The target was acylphosphatase from Streptococcaceae.

Target sequence: MQKLKIIVSGRVQGVGFRFGCIQLAQQYGIYGRVWNNPDGTVGILAQAEDAVALQSFVTAVRKGPTPFAKVTYLEAIADNSELFSDFKIV

Starting antibody Fv, numbered sequentially along each chain: VH: QLQLQESGPGLVKPSETLTLTCTVSGGSISSGNHPWVWIRQPPGKGLEWIGHIDVFGNTYYNPSLKSRVTVSVDTSKNQFSLKLNSVAATDTALYYCARLVSLNDDDGDAIWGQGTLVTVSS VL: QSALTQPASVSGSPGQSITISCTGTSSDIGGDDYVSWYQQHPGKAPELMIYKVSKRPSGVSDRFSGSKSGNTASLTISGLQAEDEADYYCSSIAGGTYLVFGGGTKLTVL

Here is the predicted structure of the unmutated complex.
Amino acid sequence: MQKLKIIVSGRVQGVGFRFGCIQLAQQYGIYGRVWNNPDGTVGILAQAEDAVALQSFVTAVRKGPTPFAKVTYLEAIADNSELFSDFKIV
Amino acid sequence: QLQLQESGPGLVKPSETLTLTCTVSGGSISSGNHPWVWIRQPPGKGLEWIGHIDVFGNTYYNPSLKSRVTVSVDTSKNQFSLKLNSVAATDTALYYCARLVSLNDDDGDAIWGQGTLVTVSS
Amino acid sequence: QSALTQPASVSGSPGQSITISCTGTSSDIGGDDYVSWYQQHPGKAPELMIYKVSKRPSGVSDRFSGSKSGNTASLTISGLQAEDEADYYCSSIAGGTYLVFGGGTKLTVL
């Protein structure tokens, strides 16, 4: 199981971003969590058995999961959280 | 070629609800990540954004119309729709549906329907 | 209501260049690079001429160019031709959620 913690900066709150992430997670078979941070960023925990699927998810998130989301910076680091069985907003 | 076609009544009485449907052909409404938009143009006037929706169901409305407007999408019918409540003479306009560009759209295409005239009159 | 300000009309002679301005705020034109320009001939739907400030759709003449500086976007049409006579609208997005249009500019080719 590959695991990432992702922090996304830009116009990423109030633009349907987290809902777009749910749809991308369903498309690529990603488990995890997504949330808004108080500093205006979005946090994601993303887990997949297939490293290619996980990278495809990150690429799609970086592009912007909704029409008017604007990603200015994305940081992804290895994560060691416990396994999830779904992908939810928290 | 993706094409959009508005359909609905040409005449609506004051205080009634206007319902318009945009049928998408030559491609899937679920393909890509585009805003699906309703725009109107009163006779002899400029373009006014009514609202838009993405395929995930996120909706955004012109604040001046927000209390009266609903936009929805039906991916199984390849359609999206406009409902405008409590219409008045000032709602008389040419109504367009469109797929506009997004910030993440590399193909740079905006596709408009031909427009449908809606007159609000007794 | 229009949040973007355009001149009501501009004119030019065949072969000249003209520029149409579109002024907004830091929350729309100044806030990101989502600026579109539409051409509308009488009785027709608008057509996209410029998107993302300066990009041309496939099939649009390179006589059309776009730019912005601060809160003002500009459409420039070089080598004016009779068929360029139309209404022109700028559009942007405010706060990532509200599409806005300019009031429109009538271009007359004299």
């Amino acid at each position: 199981m590959q695991k990432l913690k992702i922090i996304v900066s830009g116009r990423v709150q109030g633009v349907g971003f987290r809902f777009g992430c749910i749809q991308l997670a369903q498309q690529y078979g990603i488990y995890g969590r997504v949330w808004n941070n108080p500093d205006g960023t979005v946090g994601i925990l993303a887990q997949a058995e297939d490293a290619v699927a996980l990278q495809s998810f990150v690429t799609a998130v970086r592009k912007g999961p909704t029409p008017f989301a604007k990603v200015t910076y994305l940081e992804a680091i290895a994560d060691n959280s416990e396994l999830f069985s779904d992908f939810k907003i928290v | 070629q993706l094409q959009l076609q508005e359909s609905g009544p040409g005449l609506v009485k004051p205080s009634e609800t206007l319902t318009l449907t945009c049928t998408v052909s030559g491609g899937s409404i679920s393909s890509g990540n585009h805003p699906w938009v309703w725009i109107r143009q009163p006779p002899g006037k400029g373009l006014e954004w009514i609202g838009h929706i993405d395929v995930f169901g996120n909706t955004y409305y012109n604040p001046s119309l927000k209390s009266r407007v609903t936009v929805s999408v039906d991916t199984s019918k390849n359609q999206f729709s406009l409902k405008l409540n409590s219409v008045a003479a000032t709602d008389t306009a040419l109504y367009y549906c469109a797929r506009l560009v997004s910030l993440n759209d590399d193909d740079g295409d905006a596709i408009w329907g031909q427009g449908t005239l809606v007159t609000v009159s007794s | 209501q229009s949040a973007l300000t355009q001149p009501a009309s501009v004119s030019g002679s065949p072969g000249q260049s003209i520029t149409i301005s579109c002024t907004g705020t830091s929350s729309d034109i100044g806030g990101d690079d989502y600026v579109s320009w539409y051409q509308q001939h009488p009785g027709k739907a608008p057509e996209l001429m410029i998107y993302k400030v300066s990009k041309r759709p496939s099939g649009v003449s390179d006589r059309f160019s776009g730019s912005k500086s601060g809160n003002t976007a500009s459409l420039t049409i070089s080598g004016l031709q009779a068929e360029d006579e139309a209404d022109y609208y700028c559009s942007s997005i405010a706060g990532g959620t509200y599409l806005v249009f300019g009031g429109g500019t009538k271009l007359t080719v004299l």

All structures and binding outcomes described here were predicted by computation, and none was measured in an experiment.

## Round 1

Heavy-chain N33Y with light-chain D32Y sharply decreased predicted affinity relative to the starting design, which remained the incumbent. In CDR-H1, Asn33 had hydrogen-bonded to the backbone of target Gly64 and Pro65 while resting against Thr66 and Pro67. In CDR-L1, Asp32 had formed a salt bridge with target Arg11 and touched Lys70. Tyrosine offers neither a compact amide nor a negative charge, so either mutation could have been costly, but the variant could not be placed reliably on the target.

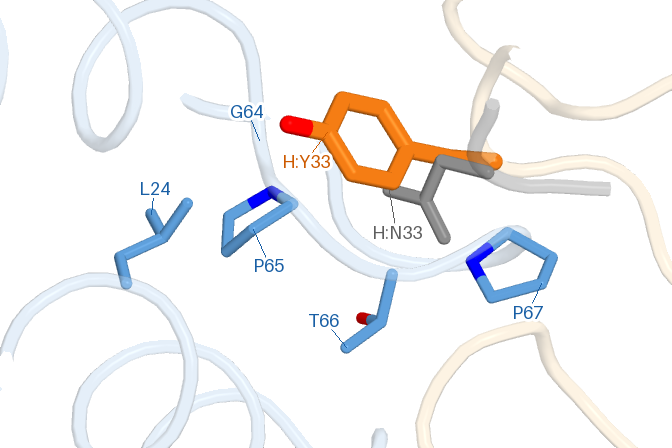
Heavy-chain N33Y beside target Gly64 to Pro67, with the old side chain gray, the new one orange and target residues blue. Throughout, dashed lines are the polar contacts of just the one model drawn; a bond that most other predictions lack is treated as absent in the text.

## Round 2

Predicted affinity decreased steeply with heavy-chain P35A and D54F. Pro35 of CDR-H1 had lain against target Pro67 and Phe68, and Asp54 of CDR-H2 had also met Pro67. Alanine removed part of a nonpolar ring, while phenylalanine added considerable bulk nearby. Lost packing and crowding were both plausible, with no dependable structure to distinguish them.

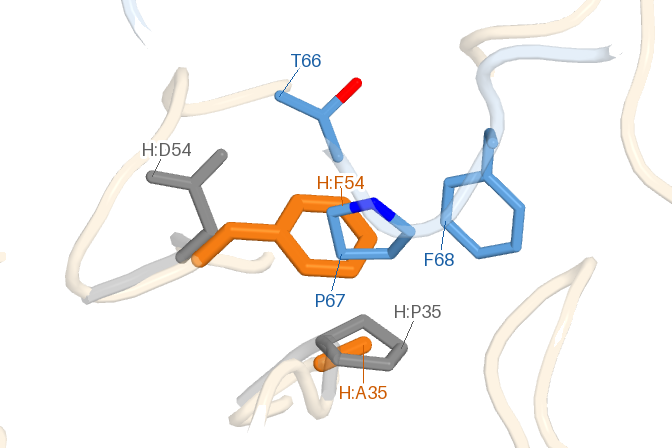
Heavy-chain P35A and D54F, overlaid on the incumbent's pose, near target Thr66, Pro67 and Phe68.

## Round 3

Pairing heavy-chain D54N with light-chain Y34F decreased predicted affinity. The aspartate had contacted target Pro67, and the tyrosine, in CDR-L1, target Phe68. Both mutations largely preserved shape, one removing a charge and the other a hydroxyl. The old packing contacts did not explain the loss, and the new ones were uncertain.

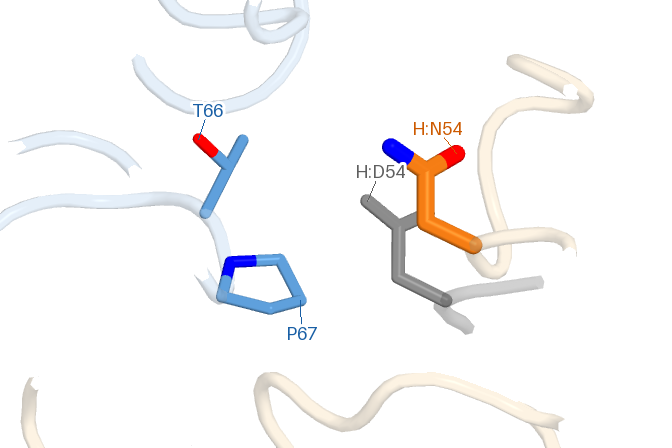
Heavy-chain D54N beside target Thr66 and Pro67.

## Round 4

Heavy-chain P35Y and S102L brought a large decrease in predicted affinity. Pro35 and Ser102, the latter in CDR-H3, had both fitted against target Pro67, with Pro35 also reaching Phe68. Larger side chains may have left too little room for this target loop, although no trustworthy arrangement emerged and neither mutation was tested alone.

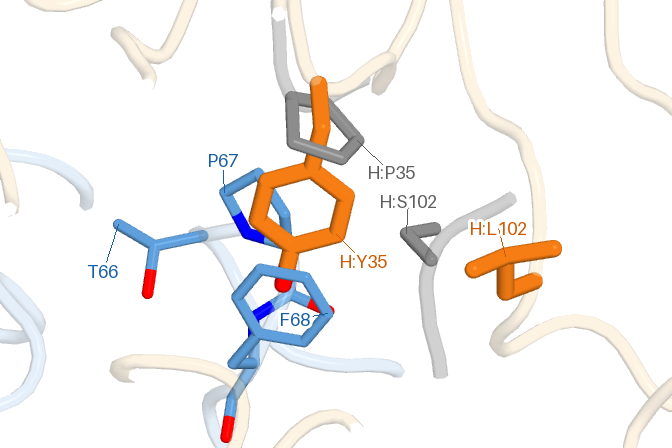
Heavy-chain P35Y and S102L, superimposed on the incumbent's pose, with target Thr66, Pro67 and Phe68.

## Round 5

With light-chain D32P and Y34N, predicted affinity decreased greatly. Proline could not replace the charge that Asp32 had presented to target Arg11, and it may have constrained CDR-L1. Asparagine lacked the aromatic surface that Tyr34 had offered target Phe68. Either loss might have mattered, and the variant's binding geometry was unresolved.

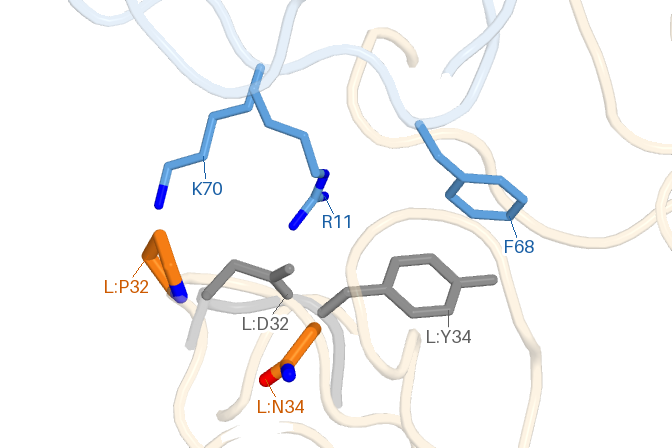
Light-chain D32P and Y34N, laid onto the incumbent's pose, near target Arg11, Phe68 and Lys70.

## Round 6

The single mutation heavy-chain L103K decreased predicted affinity markedly. Leu103 of CDR-H3 had joined target Pro67 through a hydrogen bond between their backbones, while its side chain leaned on target Phe68. The new contacts could not be assigned with confidence. Since lysine retains the same backbone groups, the likelier problem was a flexible, charged side chain beside a nonpolar ring.

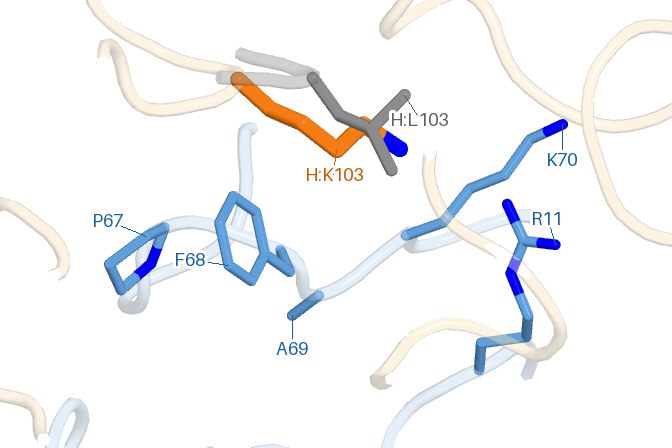
Heavy-chain L103K among target Arg11 and Pro67 to Lys70.

## Round 7

Heavy-chain D54H increased predicted affinity, and the variant became the incumbent. His54 sat against target Pro67, as the aspartate had. An imidazole ring may suit the face of a proline better than a carboxylate, which is costly to withdraw from water.

Other heavy-chain contacts shifted too, complicating that reading. Leu103 reached target Lys70, and Asn104 moved a hydrogen bond from the backbone of target Gly64 to that of Lys63. Asn33 lost its bond to target Pro65, and Phe56 parted from target Thr66.

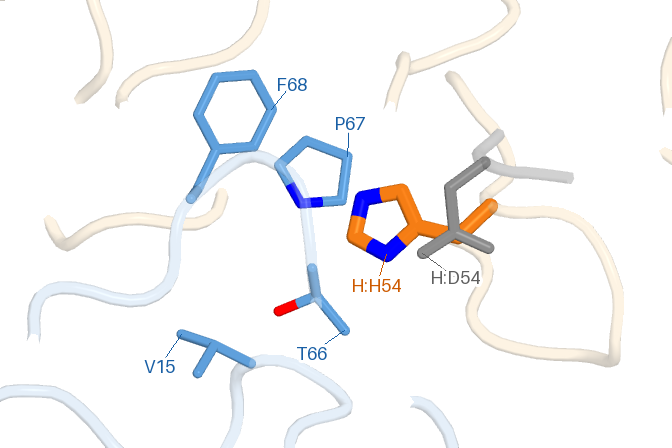
Heavy-chain D54H with target Val15, Thr66, Pro67 and Phe68.

## Round 8

Against the new incumbent, heavy-chain N33L and Y60L strongly decreased predicted affinity. Asn33 had hydrogen-bonded to the backbone of target Gly64, which the similarly sized leucine side chain cannot do. Tyr60 of CDR-H2 had only grazed target Gly14, Val15 and Gly16. The variant had no well-defined placement, and this round could not divide the loss between the mutations.

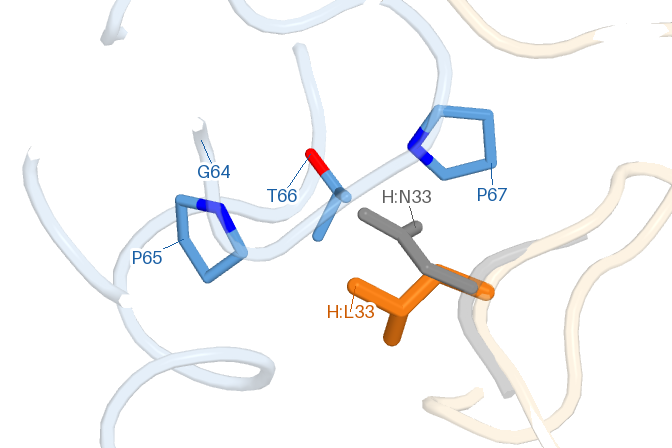
Heavy-chain N33L beside target Gly64 to Pro67.

## Round 9

On its own, heavy-chain Y60L also produced a large decrease in predicted affinity. The previous loss therefore could not be pinned on N33L. The faint contact of Tyr60 with target Gly14 to Gly16 hardly explained so large an effect, and the leucine variant yielded no reliable complex. A broad aromatic ring may have been needed to reach that loop or to support CDR-H2.

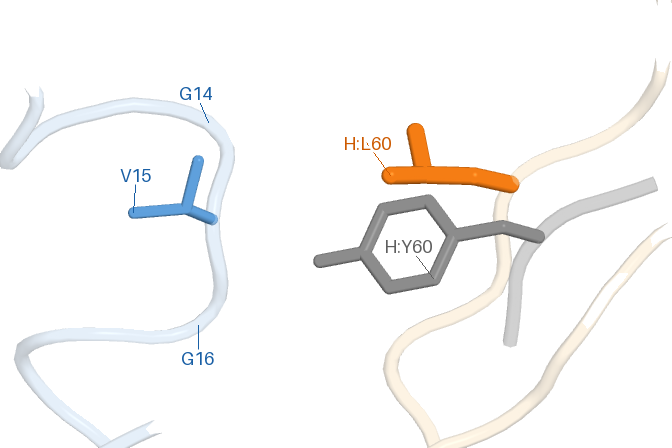
Heavy-chain Y60L opposite target Gly14, Val15 and Gly16.

## Round 10

Predicted affinity decreased with light-chain Y34L. Tyr34 had rested against target Phe68, and although the new geometry was uncertain, hydrophobicity alone appeared insufficient there. Phenylalanine and asparagine had also featured in losing variants, each alongside another mutation. This was consistent with a role for both the ring and the hydroxyl of tyrosine, without proving it.

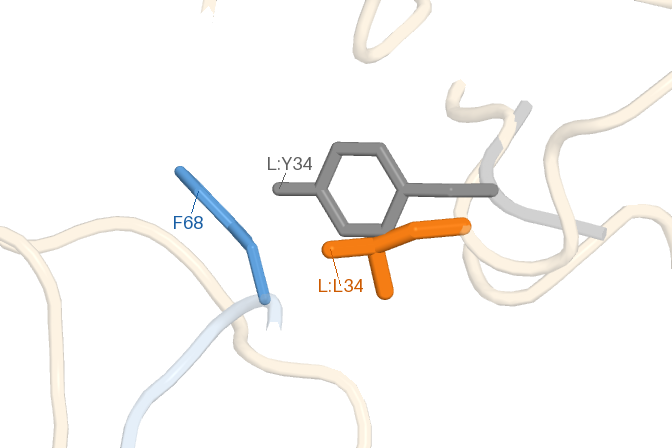
Light-chain Y34L next to target Phe68.

## Round 11

Heavy-chain F56M and Y60W together increased predicted affinity and joined D54H in the incumbent. Phe56 had touched Gln23 on a target helix, whereas Met56 reached both Gln23 and Phe19, perhaps through its flexibility. Where Tyr60 had merely brushed the target, Trp60 hydrogen-bonded to the backbone of target Gly14 and settled against Val15 and Gly16. Glycine leaves the backbone accessible, which plausibly suited the broad indole and its NH donor.

Heavy-chain Asn33 and Asn104 also regained hydrogen bonds to the backbone of target Pro65 and Gly64, respectively. Neither mutation could be credited separately.

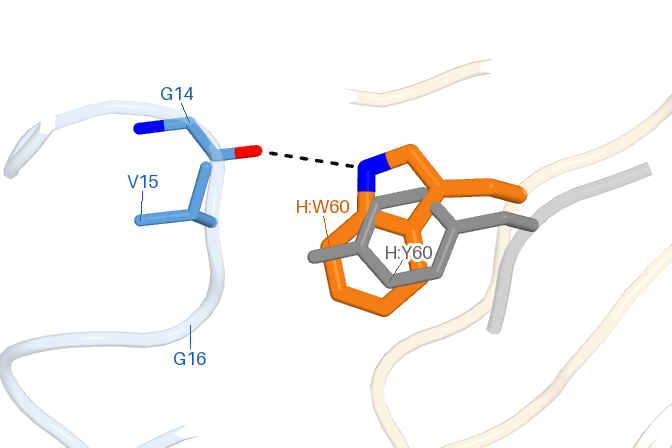
Heavy-chain Y60W beside target Gly14, Val15 and Gly16.

## Round 12

An increase in predicted affinity followed heavy-chain H34Y and light-chain L99M, and both were carried forward. Heavy-chain residue 34, in CDR-H1, remained at the margin of target Pro67. Light-chain Met99, in CDR-L3, kept the leucine's contact with target Phe68, while the backbone of light-chain Gly31 gained a hydrogen bond to target Lys70. The pliable thioether may have fitted the phenyl ring better, but the nearly unchanged local contacts did not reveal which mutation helped.

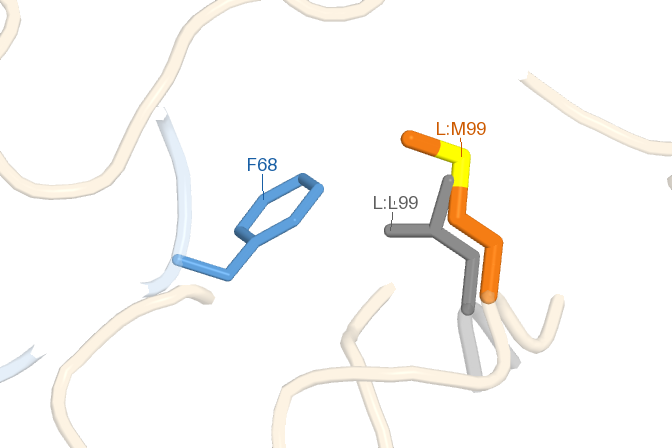
Light-chain L99M next to target Phe68.

## Round 13

Heavy-chain L103F with light-chain T97Q decreased predicted affinity substantially. Phe103 preserved the backbone hydrogen bond to target Pro67 and the packing against Phe68, and also touched Lys70. In CDR-L3, Gln97 hydrogen-bonded to the backbone of target Gly14, which threonine had scarcely reached. These added contacts left the loss unexplained, although strain or the cost of burying an amide could have outweighed them.

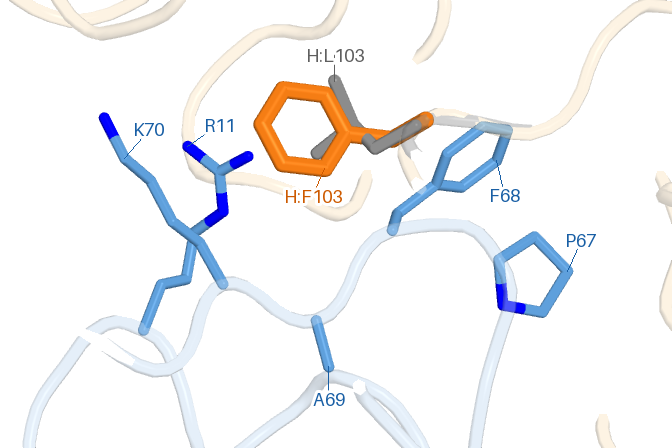
Heavy-chain L103F among target Arg11 and Pro67 to Lys70.

## Round 14

Predicted affinity decreased sharply under heavy-chain N33G and S102T. In the incumbent, Asn33 had hydrogen-bonded to the backbone of target Gly64 and Thr66. Glycine removed that side chain and probably loosened CDR-H1, while threonine added a methyl group where Ser102 had already met target Pro67. Either could have disturbed the fit, but the modelled complex was too uncertain to show how.

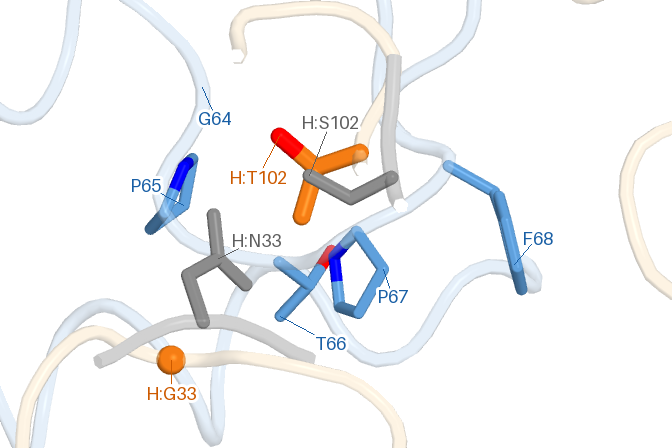
Heavy-chain N33G and S102T around target Gly64 to Phe68.

## Round 15

Combining heavy-chain Y34F and H54I decreased predicted affinity. Residue 34 still only skimmed target Pro67 after losing its hydroxyl. Ile54 retained the histidine's contact with target Pro67 and added Thr66, but heavy-chain Asn104 lost its hydrogen bond to the backbone of target Lys63. A branched side chain in place of a flat ring may have nudged the target loop, though the missing hydroxyl could also have contributed.

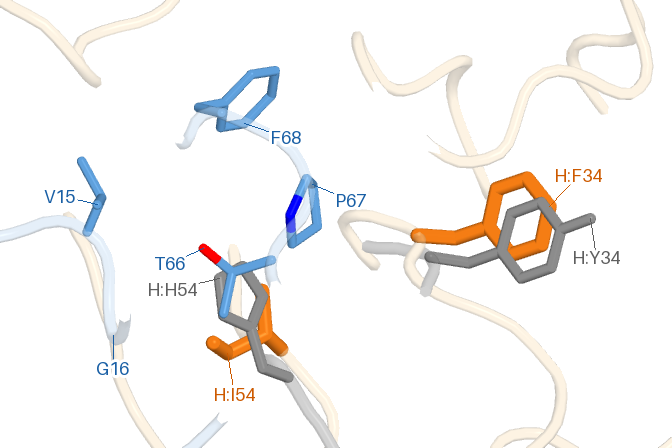
Heavy-chain H54I and Y34F with target Val15, Gly16 and Thr66 to Phe68.

## Round 16

Heavy-chain V55T caused a steep decrease in predicted affinity. Both side chains at this CDR-H2 position made only glancing contact with target Gln23, so the interface offered no explanation. Threonine resembles valine in shape but exchanges a methyl for a hydroxyl, which may have unsettled the antibody loop's own packing.

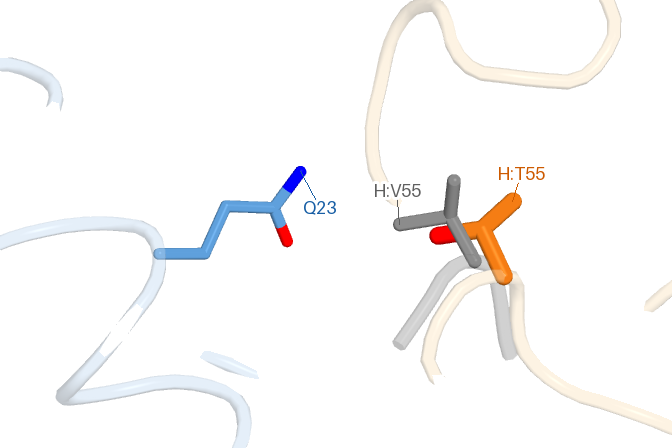
Heavy-chain V55T near target Gln23.

## Round 17

With heavy-chain P35V, predicted affinity decreased greatly. Pro35 had nestled against target Pro67 and Phe68, and valine gave no dependable complex despite being nonpolar and similar in size. Unlike the alanine and tyrosine variants, this one isolated the position. All three fitted the inference that proline's ring shape or backbone restraint mattered.

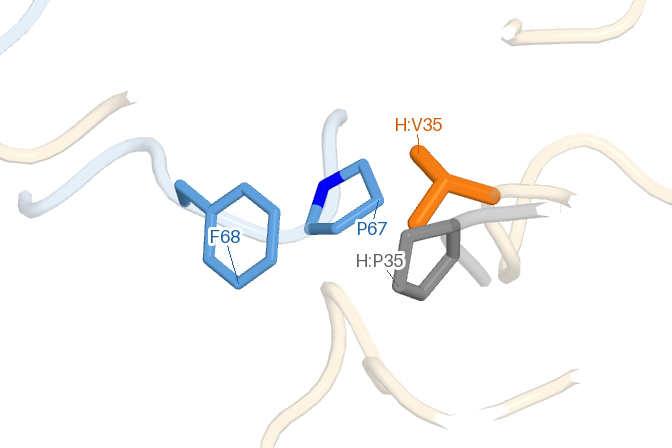
Heavy-chain P35V, overlaid on the incumbent's pose, beside target Pro67 and Phe68.

## Round 18

Light-chain I93F and G96Y, both in CDR-L3, decreased predicted affinity by a wide margin. Ile93 had pressed against target Phe68, while Gly96 had lain just within reach of target Arg11, Val15 and Phe68. The added rings may have overfilled this space, or the loop may have needed glycine's flexibility. Without a reliable placement, both explanations remained open.

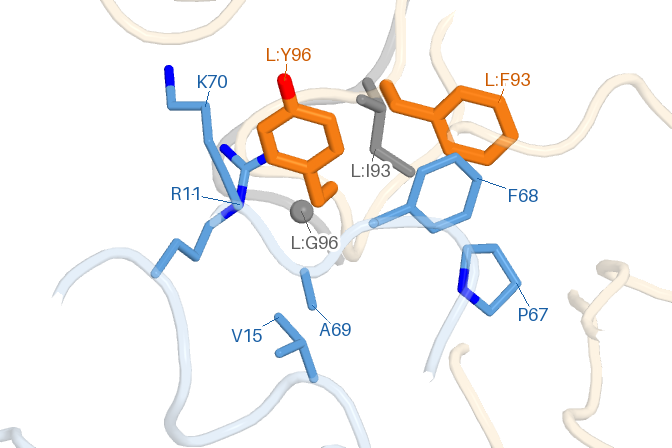
Light-chain I93F and G96Y, laid onto the incumbent's pose, with target Arg11, Val15 and Pro67 to Lys70.

## The final design

The best design came from round 12 and carried heavy-chain H34Y, D54H, F56M and Y60W with light-chain L99M. Its predicted affinity had increased greatly over the start, and its interface was modelled with moderate confidence.

Final sequence: VH: QLQLQESGPGLVKPSETLTLTCTVSGGSISSGNYPWVWIRQPPGKGLEWIGHIHVMGNTWYNPSLKSRVTVSVDTSKNQFSLKLNSVAATDTALYYCARLVSLNDDDGDAIWGQGTLVTVSS VL: QSALTQPASVSGSPGQSITISCTGTSSDIGGDDYVSWYQQHPGKAPELMIYKVSKRPSGVSDRFSGSKSGNTASLTISGLQAEDEADYYCSSIAGGTYMVFGGGTKLTVL

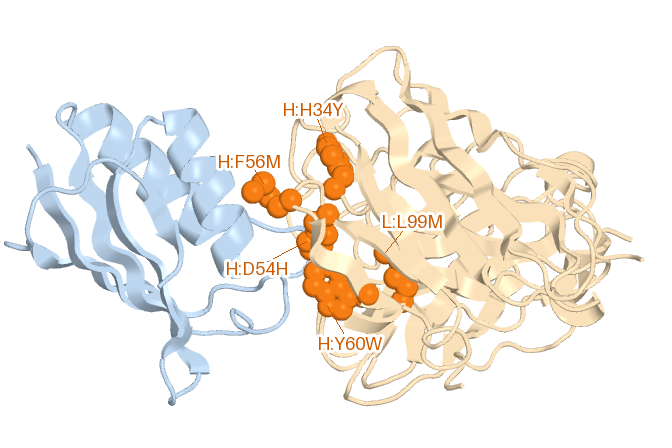
The whole final complex, with the target pale blue, the binder pale orange and side chains that differ from the start as orange spheres.

## What the predictions favored

Recognition centered on target Pro67 and Phe68. Around Pro67, the predictions favored a rigid proline at heavy-chain 35, histidine over aspartate at 54 and, less certainly, a small serine at 102. Phe68 was best accommodated by nonpolar and aromatic neighbors: heavy-chain Pro35, His52 and Leu103, and light-chain Tyr34, Ile93 and Met99.

Polar contacts bordered this core, although none was tested in isolation. The amides of heavy-chain Asn33 and Asn104 bonded to the target backbone, while heavy-chain Asp106 and light-chain Asp32 formed salt bridges with target Lys63 and Arg11, respectively. Facing target Gly14 to Gly16, the predictions favored a large aromatic hydrogen-bond donor at heavy-chain 60, best as tryptophan accompanied by a flexible Met56 against target Phe19 and Gln23.

The changes to avoid were lysine at heavy-chain 103, replacement of heavy-chain Pro35, a polar substitute for heavy-chain Val55, and leucine in place of the rings at heavy-chain 60 or light-chain 34. Paired mutations that put bulky rings in place of small or aliphatic residues around target Pro67 and Phe68 also consistently decreased predicted affinity, even when they added contacts.